Engineer: The target is a bacterial DUF7689 domain-containing protein: MVLIIPEFPNTTIDPFVITSPQTSSYNCIAWAFGDNTKWYWPDPDEMYFWPENIPRTIEVNSFIELYKLKGYEVCISTSLEIGNEKIAIFLGNDGLPTHAARQLENGLWTSKLGCEYDIQHSIYSMNNSVYGNASVFMSRSL

The starting minibinder is: QVINLSGAIGFGPYQRIYQKLYEKLKKSKNGEEKIKELRKAMKALQKNGDVERFEEVVKRLSQ

In silico complex, binder last:
Amino acid sequence: MVLIIPEFPNTTIDPFVITSPQTSSYNCIAWAFGDNTKWYWPDPDEMYFWPENIPRTIEVNSFIELYKLKGYEVCISTSLEIGNEKIAIFLGNDGLPTHAARQLENGLWTSKLGCEYDIQHSIYSMNNSVYGNASVFMSRSL
Amino acid sequence: QVINLSGAIGFGPYQRIYQKLYEKLKKSKNGEEKIKELRKAMKALQKNGDVERFEEVVKRLSQ
């Protein structure tokens, strides 16, 4: 029997793997940043954590500035490059950020499913989903 | 493995719904108490994946 997850239609063909216990301690943005202790979100009503001195707006540039703090720069190539690691930022159909994933050494990706699990997955697996599509990629040297 | 996913996996989209309603309520008469309720529902969604509660609250507060 094939597991059908309507929120992630591509997982029928290309499933993800759960890699953590369930936890609500952090979200996908924090997980990609390397922080498993907080929910990061640049909401103007400051319900969630966002570092000082970068824009606090729910716009792609604010997320780019966040990951620049960790040494990432916007890049064009999505493929695994030896000696580098990448971040993918997902945008909904309205162009607003929804999700982030961090590349692993094996070329697959990890991200956090809200209050649920860390997962290991391909970009394809999470595209065309409730998160929209991976649209901005950033890279840094290991 | 069978995965039991909550609706909280769509946090970003729900945060957008929250923000739109928050901005509307911020401008409304007696909006402060409604915002408190909305915040509680958003936190429950974040912590427990309680999508049903969040959607019910949004529907009621949107009038």
């Amino acid at each position: 029997m094939v597991l059908i997850i309507p929120e992630f239609p591509n997982t029928t063909i290309d499933p993800f793997v759960i890699t953590s216990p369930q936890t609500s301690s952090y979200n996908c943005i924090a997980w990609a940043f390397g922080d498993n202790t907080k929910w990061y979100w640049p909401d103007p009503d400051e319900m969630y954590f966002w570092p000082e001195n970068i824009p606090r707006t729910i716009e792609v540039n604010s997320f780019i500035e966040l990951y620049k703090l960790k040494g990432y720069e916007v890049c064009i190539s999505t493929s695994l490059e030896i000696g580098n690691e990448k971040i993918a930022i997902f945008l909904g159909n309205d162009g607003l950020p929804t999700h982030a994933a961090r590349q692993l050494e094996n070329g697959l990706w990890t991200s956090k499913l809200g209050c649920e699990y860390d997962i290991q997955h391909s970009i394809y697996s999470m595209n065309n989903s409730v998160y929209g599509n991976a649209s901005v990629f950033m890279s840094r040297s290991l | 493995q069978v995965i039991n996913l909550s609706g909280a996996i769509g946090f970003g989209p729900y945060q957008r719904i929250y923000q739109k309603l928050y901005e509307k309520l911020k401008k409304s008469k007696n909006g402060e108490e409604k915002i408190k309720e909305l915040r509680k529902a958003m936190k429950a969604l974040q912590k427990n994946g309680d999508v049903e509660r969040f959607e019910e609250v949004v529907k009621r507060l949107s009038q």

Analyst: All structures and binding changes discussed here are computed predictions rather than observations.

Engineer: What does E23L do in the binder's first helix?

Analyst: It is predicted to be neutral. Neither glutamate nor leucine touches the target steadily, so the starting design stays.

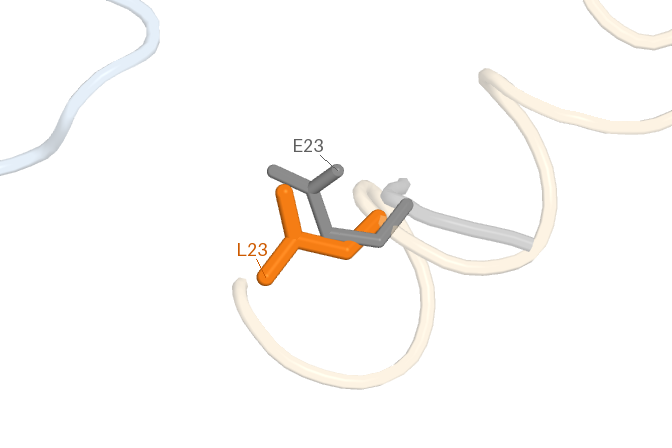
E23L, with no target residue close enough to draw; close-ups show old side chains gray, new ones orange and target residues blue. Each close-up shows one of several predicted models, with close polar atoms joined by dashes; the text follows the consensus of the predictions, so the two can differ.

Engineer: And L5D+I9V+Q46N?

Analyst: That design is inferior by the score, and its placement is uncertain. Binder L5 and I9 lay against target L113, while Q46 hydrogen-bonded to target Y48. Charge in a greasy patch or shorter reach could be responsible.

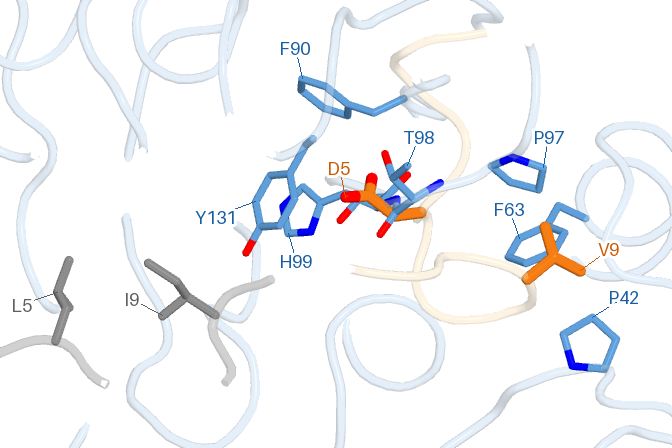
I9V and L5D laid onto the earlier pose, near target F90, T98 and Y131.

Engineer: How about I9L+R16K+Q19N?

Analyst: The set is predicted to be deleterious, with no reliable pose. It alters three contacts together: binder I9 against target F8, R16's salt bridge with target D94, and Q19's hydrogen bond to target D45. Similar side chains may not preserve that geometry.

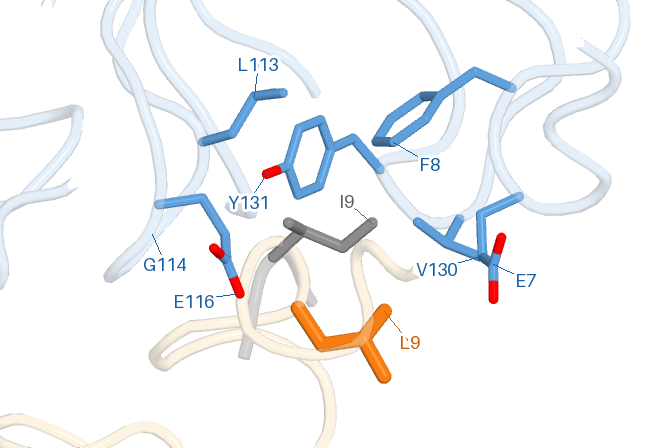
I9L beside target E7, F8, L113 and Y131.

Engineer: What comes of G10L+P13Q+Q15A?

Analyst: This is superior by the score and becomes the best design so far. Binder L10 reaches target V130, where glycine offered no side chain. Q13 trades proline's contact with target T98 for a hydrogen bond to V130's backbone, and A15 still meets target W41. Engaging V130 may help, though no substitution is isolated.

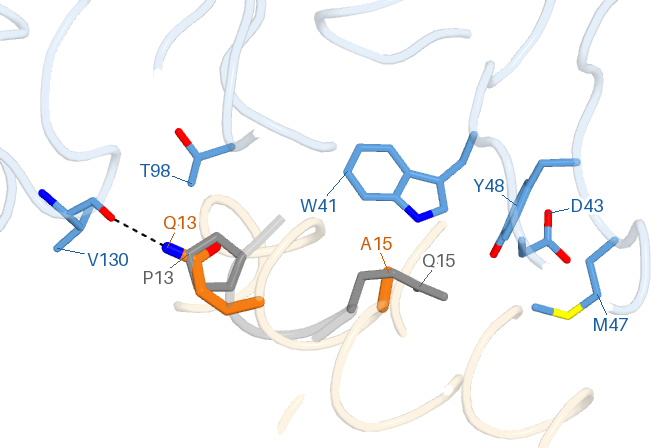
Q15A and P13Q with target W41, T98 and V130.

Engineer: On that design, what about V2I+F11I?

Analyst: It is far inferior by the score and cannot be placed confidently. Binder V2 only grazed the target, but F11 sat against target W39, W41 and Y48. Losing a flat ring among those aromatics is the likelier cause.

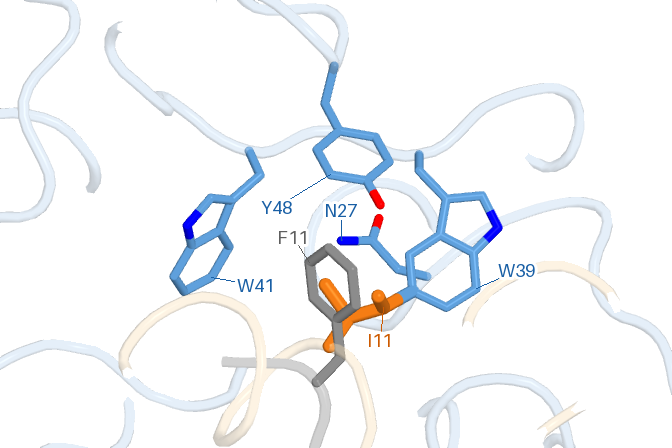
F11I among target W39, W41 and Y48.

Engineer: And S6N+Q19R+R39L?

Analyst: These are predicted to be strongly deleterious, leaving the pose unclear. Binder S6 hydrogen-bonded to target E116, and Q19 lay against target P44 and I58. In the second helix, R39 paired with target D45, a salt bridge leucine cannot make.

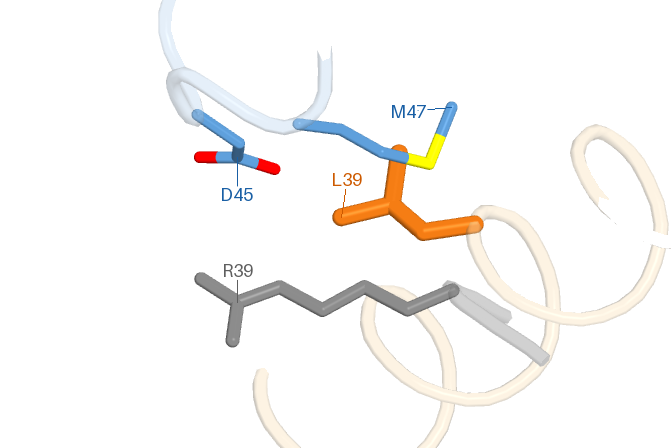
R39L beside target D45 and M47.

Engineer: How does F11L+I35V+M42Q fare?

Analyst: By the score it is far inferior, without a dependable pose. Binder position 11 again loses its ring, and polar glutamine replaces the M42 that rested on target M47. I35 was marginal, so I suspect the other two.

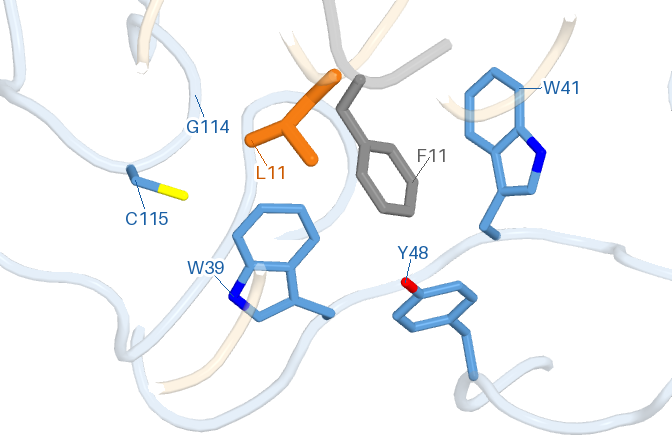
F11L with target W39, W41 and Y48.

Engineer: What about I3W+S6Y+Y18K?

Analyst: Together they are predicted to be neutral and are not kept. Binder K18 replaces tyrosine's hydrogen bond to target D45 with a salt bridge. W3 shifts from target F16 and I18 to L3, and Y6 gives up target E116 for E7. Gains and losses may cancel.

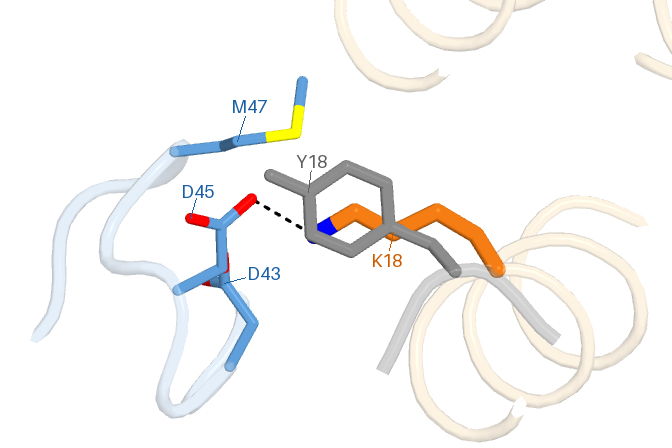
Y18K near target D43, D45 and M47.

Engineer: And Q13A+A15S+M42K?

Analyst: The design is far inferior by the score, with no trustworthy placement. Alanine cannot make binder Q13's side-chain hydrogen bond to target V130. The other substitutions put polar groups where A15 and M42 met hydrophobic target W41 and M47.

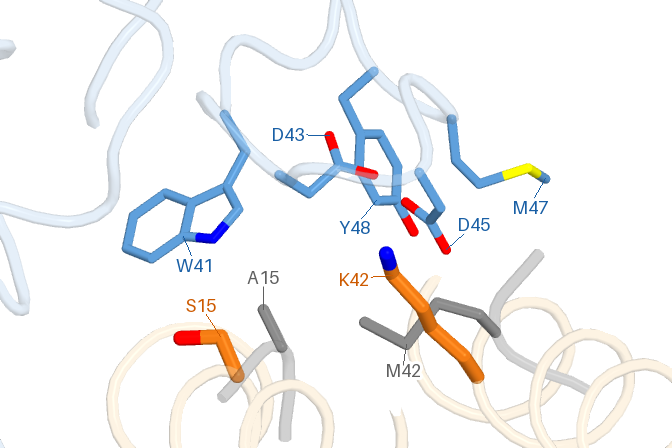
M42K and A15S near target W41, M47 and Y48.

Engineer: What happens with Q13L+Q46R?

Analyst: The pair is predicted to be deleterious, and the pose is uncertain. Both binder glutamines made hydrogen bonds, to target V130 and Y48 respectively. Leucine lacks the polar group, and arginine may fit poorly beside target W39.

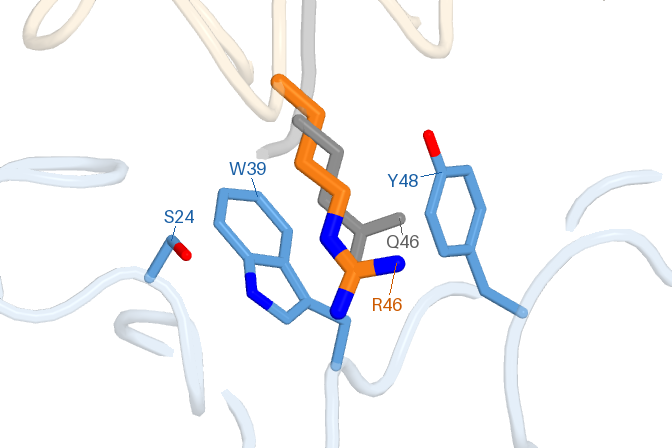
Q46R with target S24, W39 and Y48.

Engineer: And G12P alone?

Analyst: It is predicted to be strongly beneficial, giving a new best design so far. Glycine scarcely reached target W41, whereas proline nestles against W41 and T98. Its ring probably fills a gap and may stiffen the backbone. Binder Q46 also switches its hydrogen bond from target Y48 to S24's backbone.

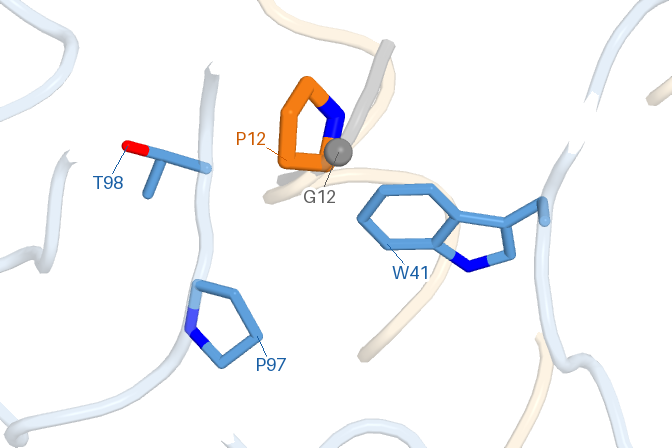
G12P beside target W41, P97 and T98.

Engineer: With that proline in place, what does S6R do?

Analyst: The score is essentially unchanged, so serine stays. Binder S6 contacted target E116, including through a backbone hydrogen bond. Arginine only brushes it and forms no salt bridge.

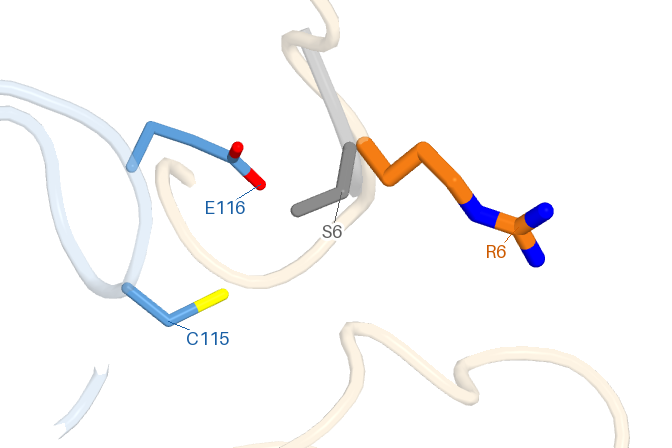
S6R near target C115 and E116.

Engineer: How about L5H?

Analyst: It is predicted to be neutral and is not adopted. Leucine leaned on target F8, while histidine hydrogen-bonds to target E7 and Y117. Polar contacts apparently compensate for the hydrophobic one.

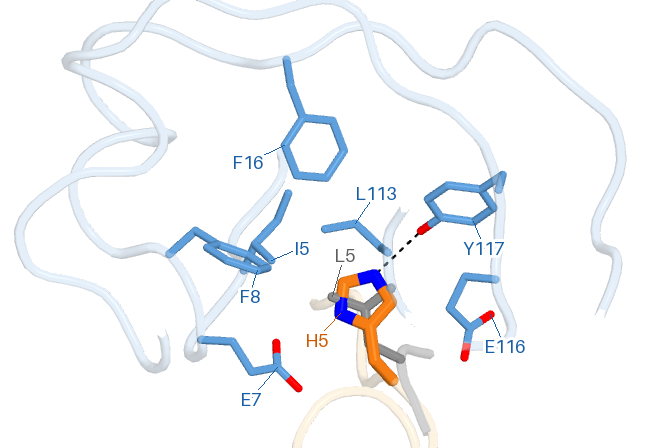
L5H among target E7, F8, E116 and Y117.

Engineer: And R39Y+Q46R+K47Y in the second helix?

Analyst: That combination is far inferior by the score, and no pose is convincing. It removes binder R39's charge beside target D45 and replaces Q46, which lay against target W39 and Y48. K47 was peripheral, making it a less obvious suspect.

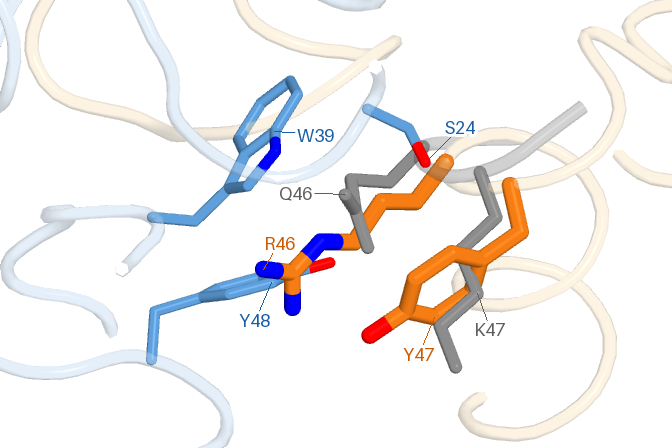
Q46R and K47Y laid onto the earlier pose, near target S24, W39 and Y48.

Engineer: What about R16N+Y22M+K43E?

Analyst: The effect is predicted to be strongly deleterious. Binder position 16 loses its salt bridge with target D94 and backbone bonds to target L96 and P97. Position 22 loses its hold on target P44 and D45, and position 43 on target M47 and Y48. A new salt bridge from binder K26 to D45 apparently cannot compensate.

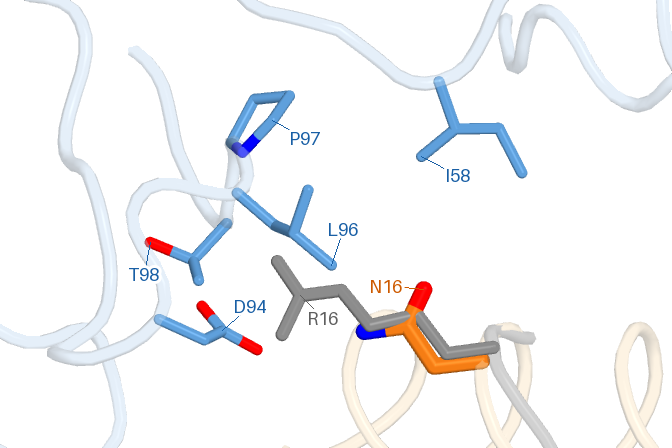
R16N with target D94, L96 and P97.

Engineer: How does S6R+E23L+V51A fare?

Analyst: It is superior by the score and takes over as the best design so far. Binder R6 leaves target E116 and forms a salt bridge with target E7, while L23 now rests on target P44. A51, in the third helix, has no steady contact. S6R and E23L were each neutral earlier, so the gain could reflect their combination, the changed background or V51A.

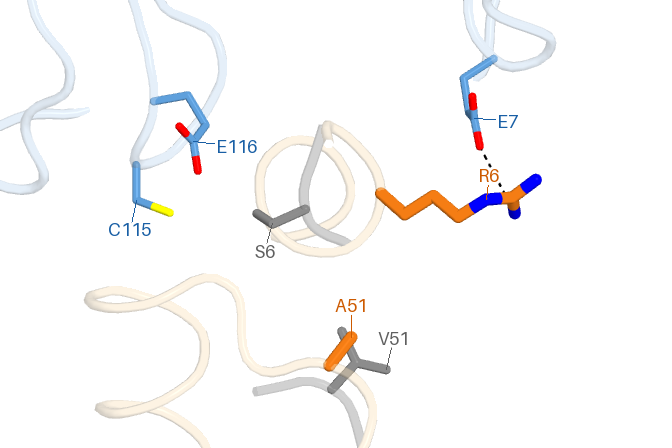
S6R and V51A, shown with target E7, C115 and E116.

Engineer: From there, what does F11H do?

Analyst: It is predicted to be strongly deleterious. Histidine keeps none of phenylalanine's contacts with target W39, W41 and Y48, and binder K43 and Q46 lose contacts too. Given the designs with isoleucine and leucine here, the site seems to need a ring that is also hydrophobic.

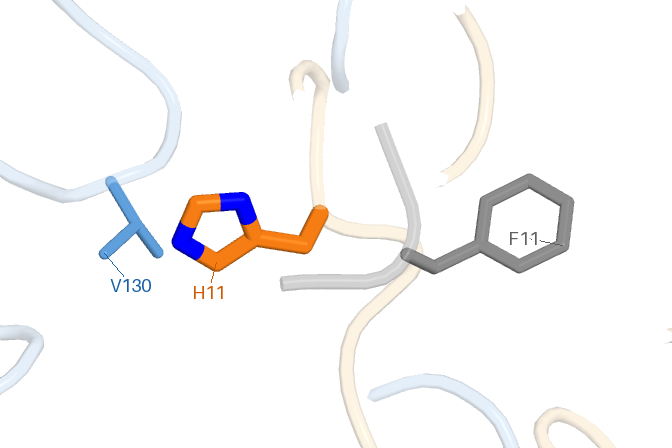
F11H with the old binder laid onto the new pose, near target V130.

Engineer: And K47E?

Analyst: The charge reversal is predicted to be neutral, so lysine stays. Both side chains merely skim target S24 and C115, which probably explains the tolerance.

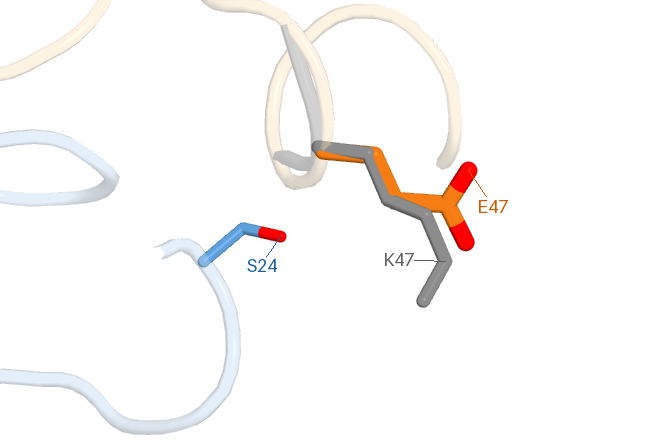
K47E near target S24.

Engineer: What about I3S+Y18K?

Analyst: This design is superior by the score and is kept. Neither residue at binder position 3 touches the target steadily. K18 retains tyrosine's contacts with target D45 and M47 and turns its hydrogen bond into a salt bridge, while binder Q46 regains its bond to target Y48. Charge pairing is a plausible cause, but Y18K is never isolated and appeared in a neutral design earlier.

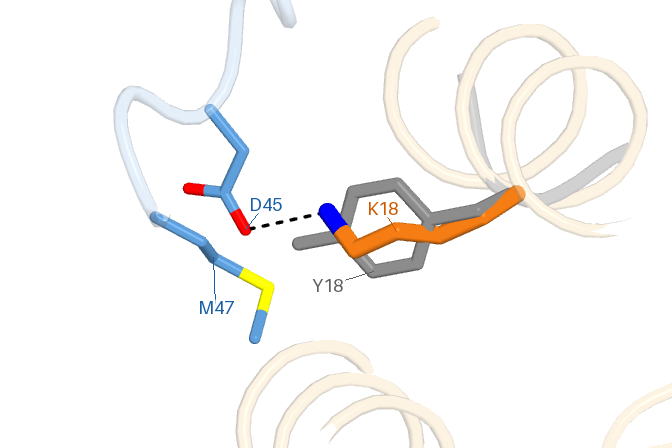
Y18K beside target D45 and M47.

Engineer: Which design is best overall?

Analyst: That last one, carrying I3S+S6R+G10L+P12 as proline in place of glycine, alongside P13Q+Q15A+Y18K+E23L+V51A. It is far superior to the start by the score, and its predicted interface is confident.

Its sequence is: QVSNLRGAILFPQYARIKQKLYLKLKKSKNGEEKIKELRKAMKALQKNGDAERFEEVVKRLSQ

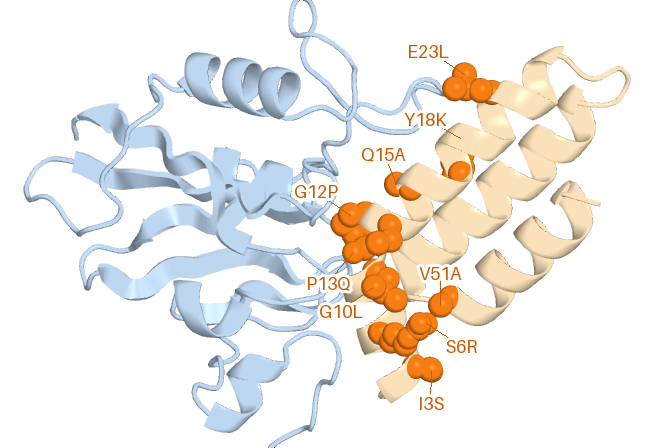
The final complex, with the target pale blue, the binder pale orange and side chains that differ from the start as orange spheres.

Engineer: What does this target want from a binder?

Analyst: The predictions favor hydrophobic rings against its aromatic patch: binder F11 on target W39, W41 and Y48, and binder P12 on target W41, T98 and Y131. These two have the clearest support, from single substitutions.

The remaining evidence comes mostly from combined changes. It favors positive side chains facing the target's acids, with binder R16 at D94, K18 and R39 at D45, and possibly R6 at E7. It also favors hydrophobic binder I9, L10 and M42 against target F8, V130 and M47 respectively, with binder Y22 on target P44. Binder Q13 and Q46 supply hydrogen bonds to target V130 and Y48.

Binder positions 3, 5 and 47 look more tolerant. The predictions argue against aliphatic or polar replacements for F11, removing the charge at 16 or 39, polar residues at 42, and arginine at 46.